Engineer: The target is NADPH-quinone reductase, or modulator of drug activity B, from Pseudomonadota. We start from a 76-residue minibinder.

Target sequence: MPKALILYAHPTAELSRTNRLLLDAAARLPEVQIHDLYEHYPDFHIDVEHEQQLLGTVELIVMQHPIHWYSMPALQKQWLDSVLTRGWAFGHGGHALHGKRFWLVATTGGEEAAYRPQGRHGHRFADFLPPYQQTAALCGMQWQEPLILHGAHHIPPEQFQRHLQHYLAGLQA

Starting binder: DLAERVAAHLVRVGNRAAENAAKRTDPDILRLSLERTQAYVDFQLSLVDATDEQLGRVREAMQRVTDVVQERIAAN

Structure prediction before any mutation:
């Protein structure tokens, strides 16, 4: 089974029951490492060499975070800006991430139906994905079909169990 | 219990911050990192009604960070 690194970014993580349940299940898998960015870098001062070393040891990179303002939380963006350096992740000689799988696992407070032209958010959720997809492409990573849990605050138990099954399957594929 | 989960999280934050500080040599980064970490801790505590015991554990963890930062500054 492939080694996976979960970059978990939630600025108030203890308030998220849904992500806590997902991470508890992921922690039981032998080849999954959970890396909580806000726990490790609440000061936003990223140890780039350490992060690059972690990335070098895995085949699957998971970005797991709530959608905040249609994108990632601030520390996840800081991590990308700091860690994915030219000459390492992209550009001339930047082959460190080539062939690795890149997987977005995200939650939204709003329902999927709100993500449409006539809905509250004015766009389909997929319309917010190109920055993630292009980041993967620039670094030579294989973009995986994202796993998105809409309406995370009010999800019925049966629907959550199906989501959890997809999450664990994706971590083990 | 939310307050206990936050306290446990913040103890881990302190432990990580002390580990990070032990690897740093720049006094300005050491002071700024301590200040920002403390601000994060203060914010998280504002979200809950922590008991004196929970607050004590977090303060002890942050005192260890302060001690490491001061030792590193004195060494450099």
């Amino acid at each position: 089974m492939p080694k996976a690194l979960i970059l978990y970014a939630h600025p108030t993580a203890e308030l998220s029951r849904t992500n806590r349940l997902l991470l508890d299940a992921a922690a039981r898998l032998p080849e999954v490492q959970i890396h909580d960015l806000y726990e490790h870098y609440p000061d936003f001062h990223i140890d780039v060499e350490h992060e690059q070393q972690l990335l070098g040891t895995v085949e699957l990179i998971v970005m797991q975070h709530p959608i905040h303002w249609y994108s990632m939380p601030a520390l996840q963006k800081q991590w990308l800006d700091s860690v994915l350096t030219r000459g390492w992740a992209f550009g001339h000689g930047g082959h460190a991430l080539h062939g690795k799988r890149f997987w977005l696992v995200a939650t939204t407070g709003g329902e999927e139906a709100a993500y449409r032209p006539q809905g509250r958010h004015g766009h389909r959720f997929a319309d917010f994905l190109p920055p993630y997809q292009q980041t993967a492409a620039l670094c030579g990573m294989q973009w995986q079909e994202p796993l998105i849990l809409h309406g995370a605050h009010h999800i019925p138990p049966e629907q959550f169990q199906r989501h959890l099954q997809h999450y664990l399957a994706g971590l083990q594929a | 219990d939310l307050a206990e989960r936050v306290a446990a999280h913040l103890v881990r934050v302190g432990n990580r911050a002390a580990e990070n500080a032990a690897k740093r040599t720049d006094p300005d980064i050491l002071r700024l990192s301590l200040e920002r970490t403390q601000a994060y801790v203060d914010f998280q505590l504002s979200l809950v009604d922590a008991t004196d015991e929970q607050l004590g554990r977090v303060r002890e963890a942050m005192q260890r960070v302060t001690d490491v930062v001061q030792e590193r500054i004195a060494a450099n």

Where is the site?

Analyst: The binder's first two helices face target P11 to L15, R20, and much of D36 to H45, a largely acidic surface of helices and loops. Every structure and binding effect here is inferred by computation, not observed.

Engineer: Binder N20, in helix 1, hydrogen-bonds to the backbone of target H40. Does predicted binding go down with N20R?

Analyst: No, it goes up, and this becomes the parent sequence. Arginine keeps that bond and reaches the target's H45 backbone, Y41 and D43. Its length and positive charge probably help, allowing a salt bridge with D43.

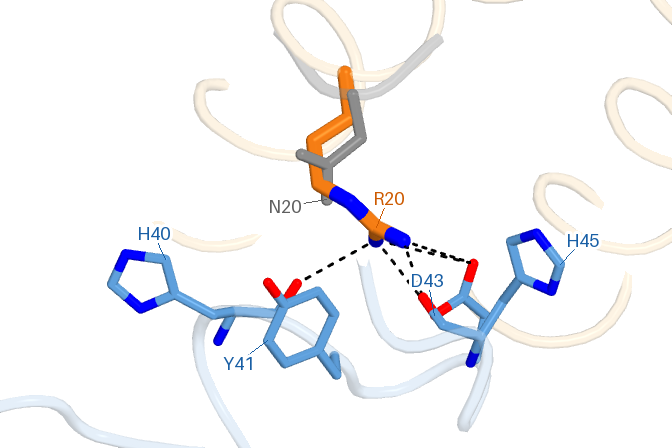
N20R near target H40, Y41, D43 and H45, with the old side chain gray, the new one orange and target residues blue. Throughout, dashed lines are the polar contacts of just the one model drawn; some don't hold up in repeat predictions, and the text doesn't count them.

Engineer: In helix 1, R16 pairs with target E39 and hydrogen-bonds to H40, while A17 has no steady contact. Do R16I and A17M together undermine the parent sequence?

Analyst: No, they are predicted to build on it, and both are kept. Isoleucine still touches target E39 and H40, and methionine reaches P42 and D43. Added nonpolar contact may outweigh the lost salt bridge, but neither change can take the credit alone.

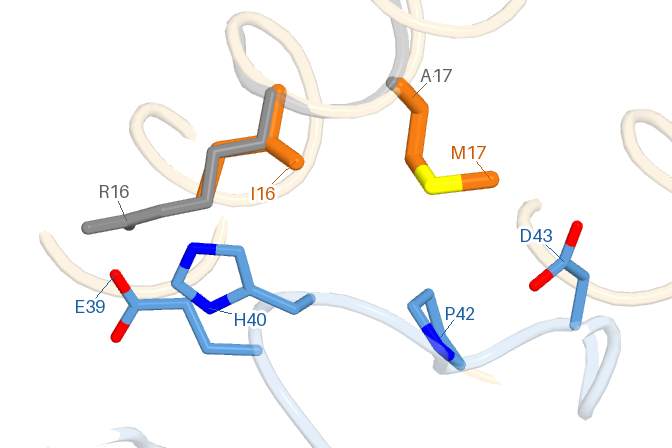
R16I and A17M with target E39, H40, P42 and D43.

Engineer: L2, in helix 1, rests against target E14 and L15, and I29, in helix 2, grazes H45. Predict how L2I with I29N affects complex formation.

Analyst: It is predicted to be essentially unaffected, so the parent sequence stays. Isoleucine retains target L15, and asparagine only brushes H45. Both positions seem peripheral.

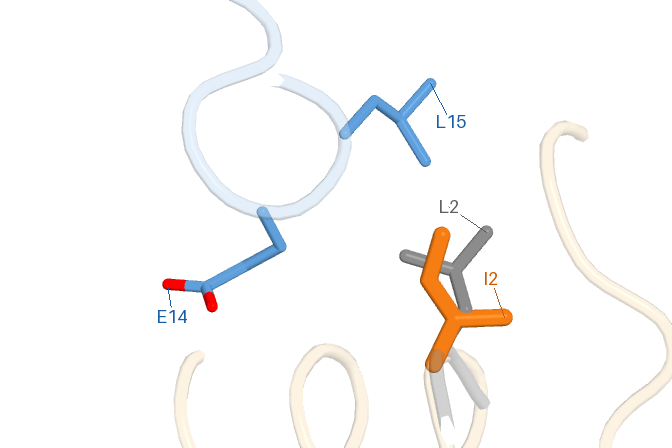
L2I beside target E14 and L15.

Engineer: R12, in helix 1, forms a salt bridge with target E39. Is the R12F variant an upgrade or a downgrade?

Analyst: A predicted downgrade. The ring lies against E39 but cannot pair with its charge, which likely explains the loss.

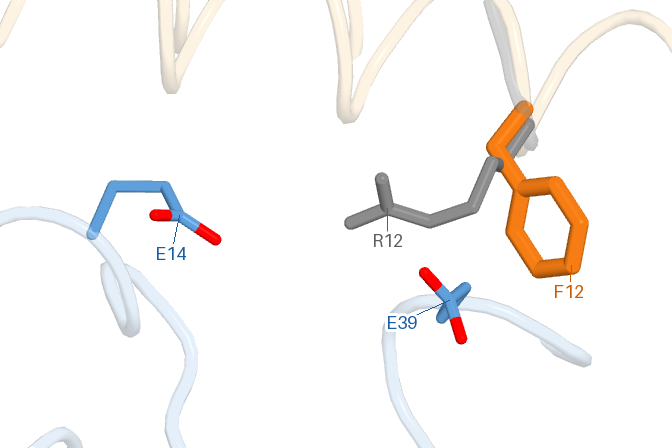
R12F with target E14 and E39.

Engineer: In helix 2, S33 hydrogen-bonds to target D43, and Y40 sits against target Y38 and P42. Does binding fall with S33A and Y40K?

Analyst: Yes, predicted binding falls sharply. Alanine loses the hydrogen bond, lysine only skims target P11, Y38 and P42, and binder R5 loses its salt bridge with target E14. Either change could be responsible.

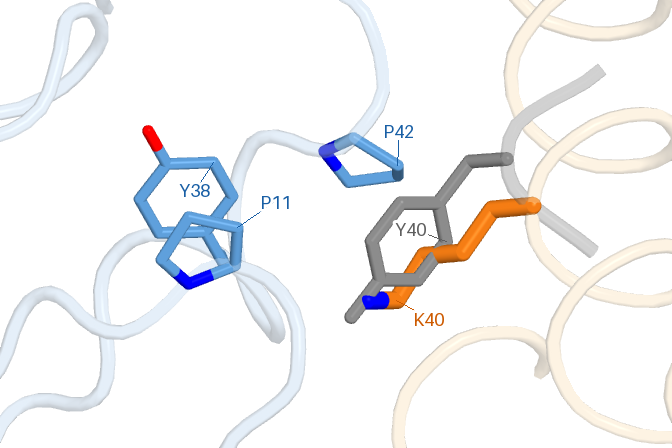
Y40K near target P11, Y38 and P42.

Engineer: Back to L2 and its contacts with target E14 and L15. Does L2I alone undermine anything?

Analyst: No, it keeps pace in the predictions and is not adopted. Isoleucine makes only glancing contact with both, suggesting they matter little to this position.

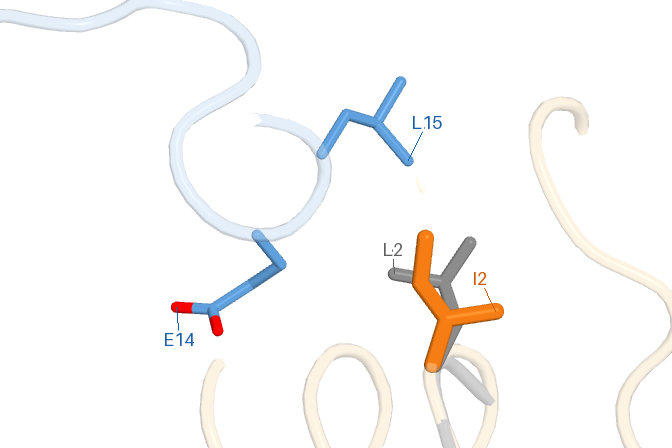
L2I with target E14 and L15.

Engineer: H9, in helix 1, touches target E14 and E39. What do you predict for H9T?

Analyst: About the same complex formation, so the parent sequence stands. Threonine hydrogen-bonds to target E14 and still touches E39, while binder R12 and I16 lose packing against E39. These shifts may cancel.

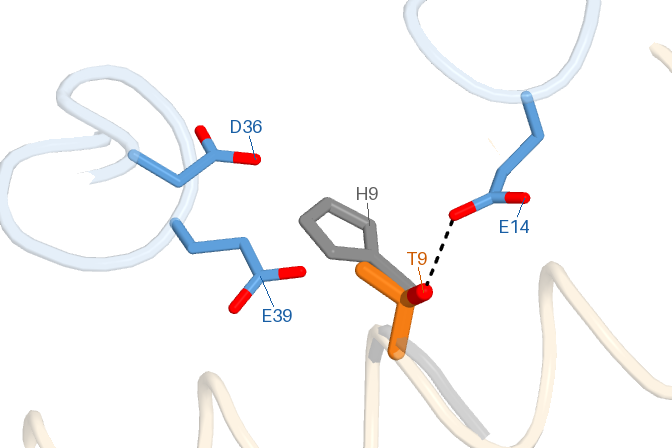
H9T among target E14, D36 and E39.

Engineer: Take Y40 again, against target Y38 and P42. Upgrade or downgrade for Y40L?

Analyst: A large predicted downgrade. Leucine retains target P42 but loses Y38. Being hydrophobic is apparently not enough, and tyrosine's reach, ring or hydroxyl may be needed.

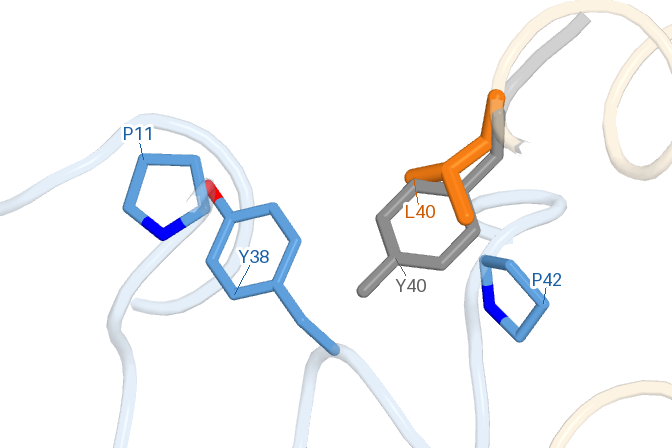
Y40L with target P11, Y38 and P42.

Engineer: R36, in helix 2, hydrogen-bonds to target H45 and the D43 backbone. Does R36Y lower binding?

Analyst: Yes, in the predictions. Tyrosine leans on target D43 but makes neither bond. Arginine's flexible, positive hydrogen-bond donor probably suits this acidic loop better.

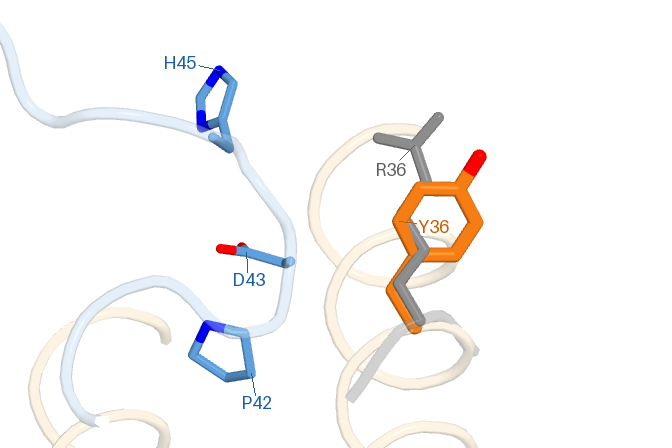
R36Y beside target P42, D43 and H45.

Engineer: T37, also in helix 2, lightly brushes target P42 and D43. Does T37W undermine the parent sequence?

Analyst: Yes, it is predicted to. Tryptophan finds no steady target contact, and binder Y40 loses target Y38. The bulk may disturb its neighbours.

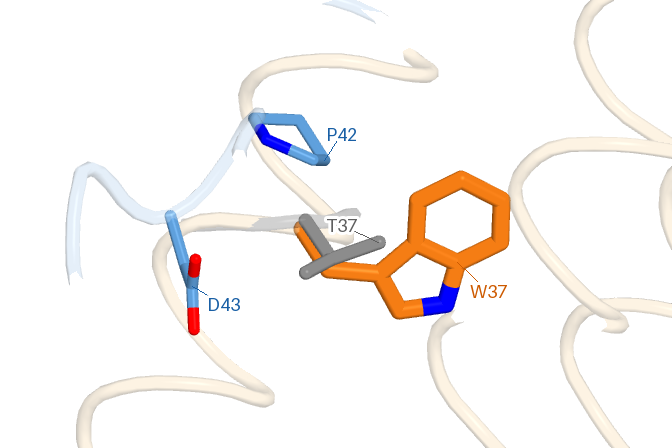
T37W near target P42 and D43.

Engineer: R5, in helix 1, forms a salt bridge with target E14 but sits close to the like charge of target R20. Predict the outcome of R5W.

Analyst: Complex formation is predicted to be disfavoured. Tryptophan settles against target A13 and R20 and gives up E14, as does binder H9. Losing that hold seems to cost more than removing the repulsion gains.

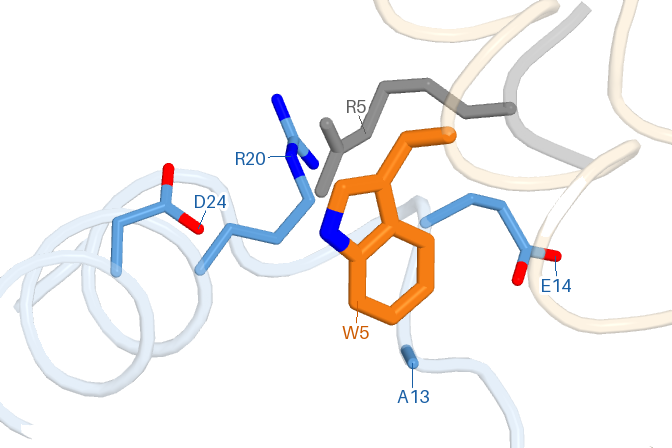
R5W with target A13, E14, R20 and D24.

Engineer: Is L2P, at the leucine touching target E14 and L15, an upgrade or a downgrade?

Analyst: Neither; it is a predicted sideways move and is not kept. Proline has no steady target contact, and the helix's start probably tolerates it. Binder R5 also loses its salt bridge, so that bridge alone may not explain arginine's value there.

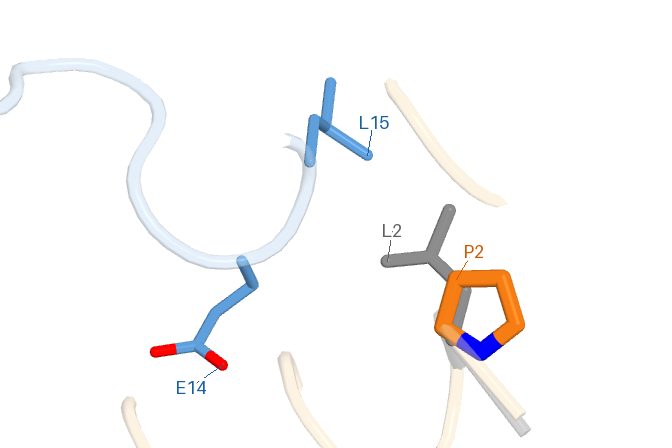
L2P near target E14 and L15.

Engineer: The parent sequence still has H9 against target E14 and E39. Does binding drop with H9R?

Analyst: No, it is predicted to rise, and this variant becomes the parent sequence. Arginine forms salt bridges with target E14, D36 and E39. A long, reliably positive side chain likely serves this acidic cluster better than histidine or threonine.

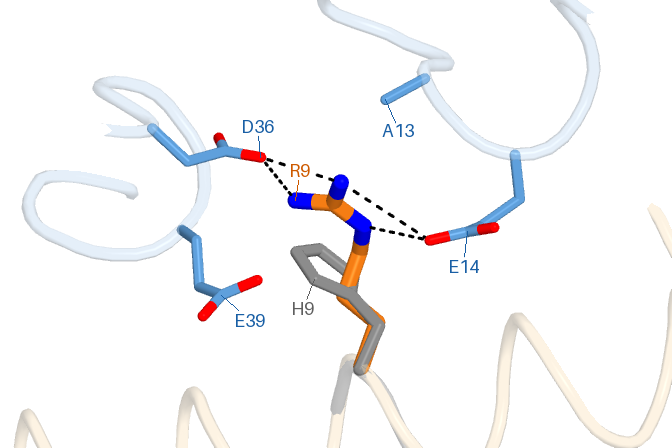
H9R with target A13, E14, D36 and E39.

Engineer: E53, in helix 3, has no steady target contact. Does E53D undermine anything?

Analyst: No, predicted binding holds level, and we retain the parent sequence. Aspartate preserves the charge and likewise stays clear of the target.

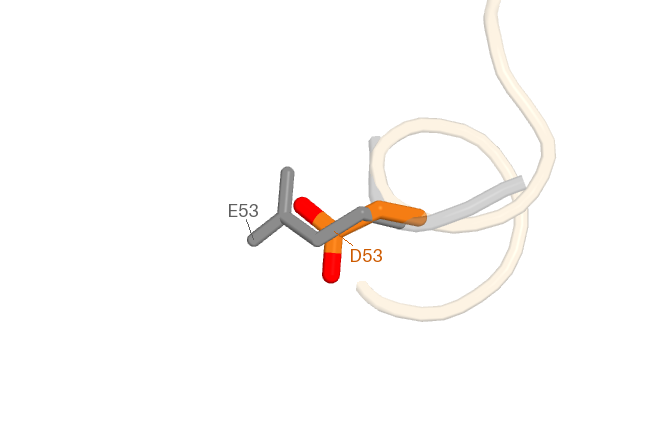
E53D, with no target residue close enough to draw.

Engineer: In helix 2, Y40 meets target Y38 and P42, and Q44 hydrogen-bonds to the target's P11 backbone. Predict Y40F with Q44M.

Analyst: Complex formation is predicted to be strongly disfavoured. Phenylalanine keeps tyrosine's contacts, while methionine trades the hydrogen bond for contact with target T12. Binder R5 and R9 lose salt bridges to target E14 and E39, respectively. The missing hydroxyl, the missing amide or both could be at fault.

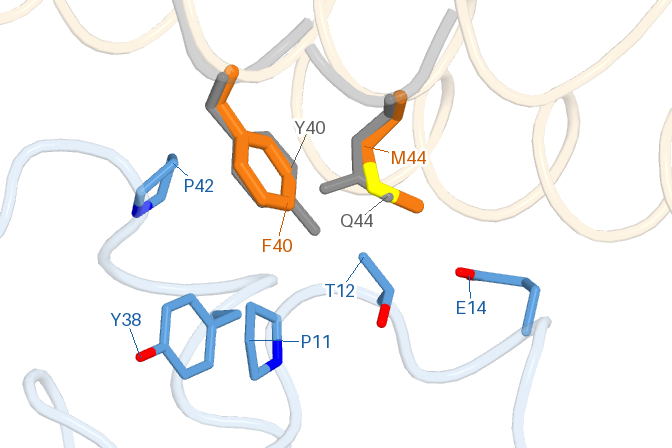
Y40F and Q44M with target P11, T12, E14, Y38 and P42.

Engineer: R5 pairs with target E14, hydrogen-bonds to its backbone and touches target R20. Is R5I an upgrade or a downgrade?

Analyst: A predicted downgrade. Isoleucine only rests against E14. Like tryptophan, it probably cannot replace arginine's combination of charge, reach and hydrogen bonding.

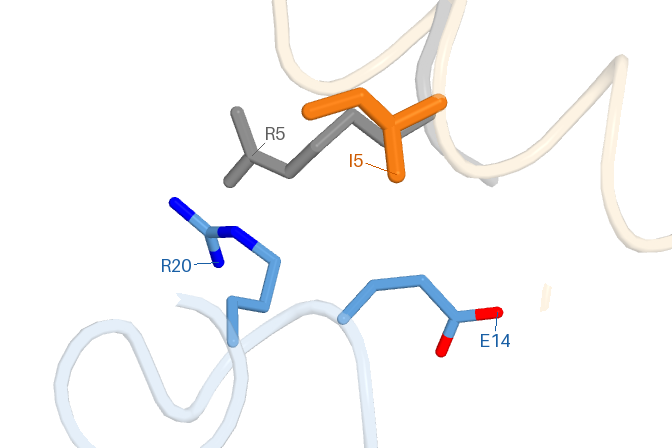
R5I beside target E14 and R20.

Engineer: Which design is best overall?

Analyst: The one carrying H9R, R16I, A17M and N20R. It is predicted to bind far better than the start, with a confidently modelled interface.

Final binder: DLAERVAARLVRVGNIMAERAAKRTDPDILRLSLERTQAYVDFQLSLVDATDEQLGRVREAMQRVTDVVQERIAAN

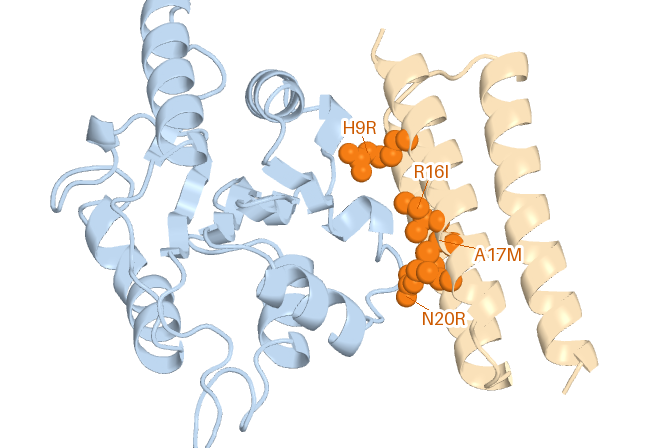
The whole final complex, with the target pale blue, the binder pale orange and the side chains that differ from the start as orange spheres.

Engineer: What does this target want from a binder?

Analyst: The predictions favor arginines at binder positions 5, 9 and 12, facing target E14, D36 and E39, and at 20 and 36, facing the D43 loop. They favor nonpolar I16 and M17 as a pair, over target E39 to D43, and tyrosine at binder 40, against target Y38 and P42. Binder S33 and Q44 supply hydrogen bonds worth preserving, though neither is changed alone. Binder position 2 is tolerant, and 29 and 53 accept the changes tried. Avoid aromatics at binder 5, 12 and 36, isoleucine at 5, bulk at 37, and replacing Y40.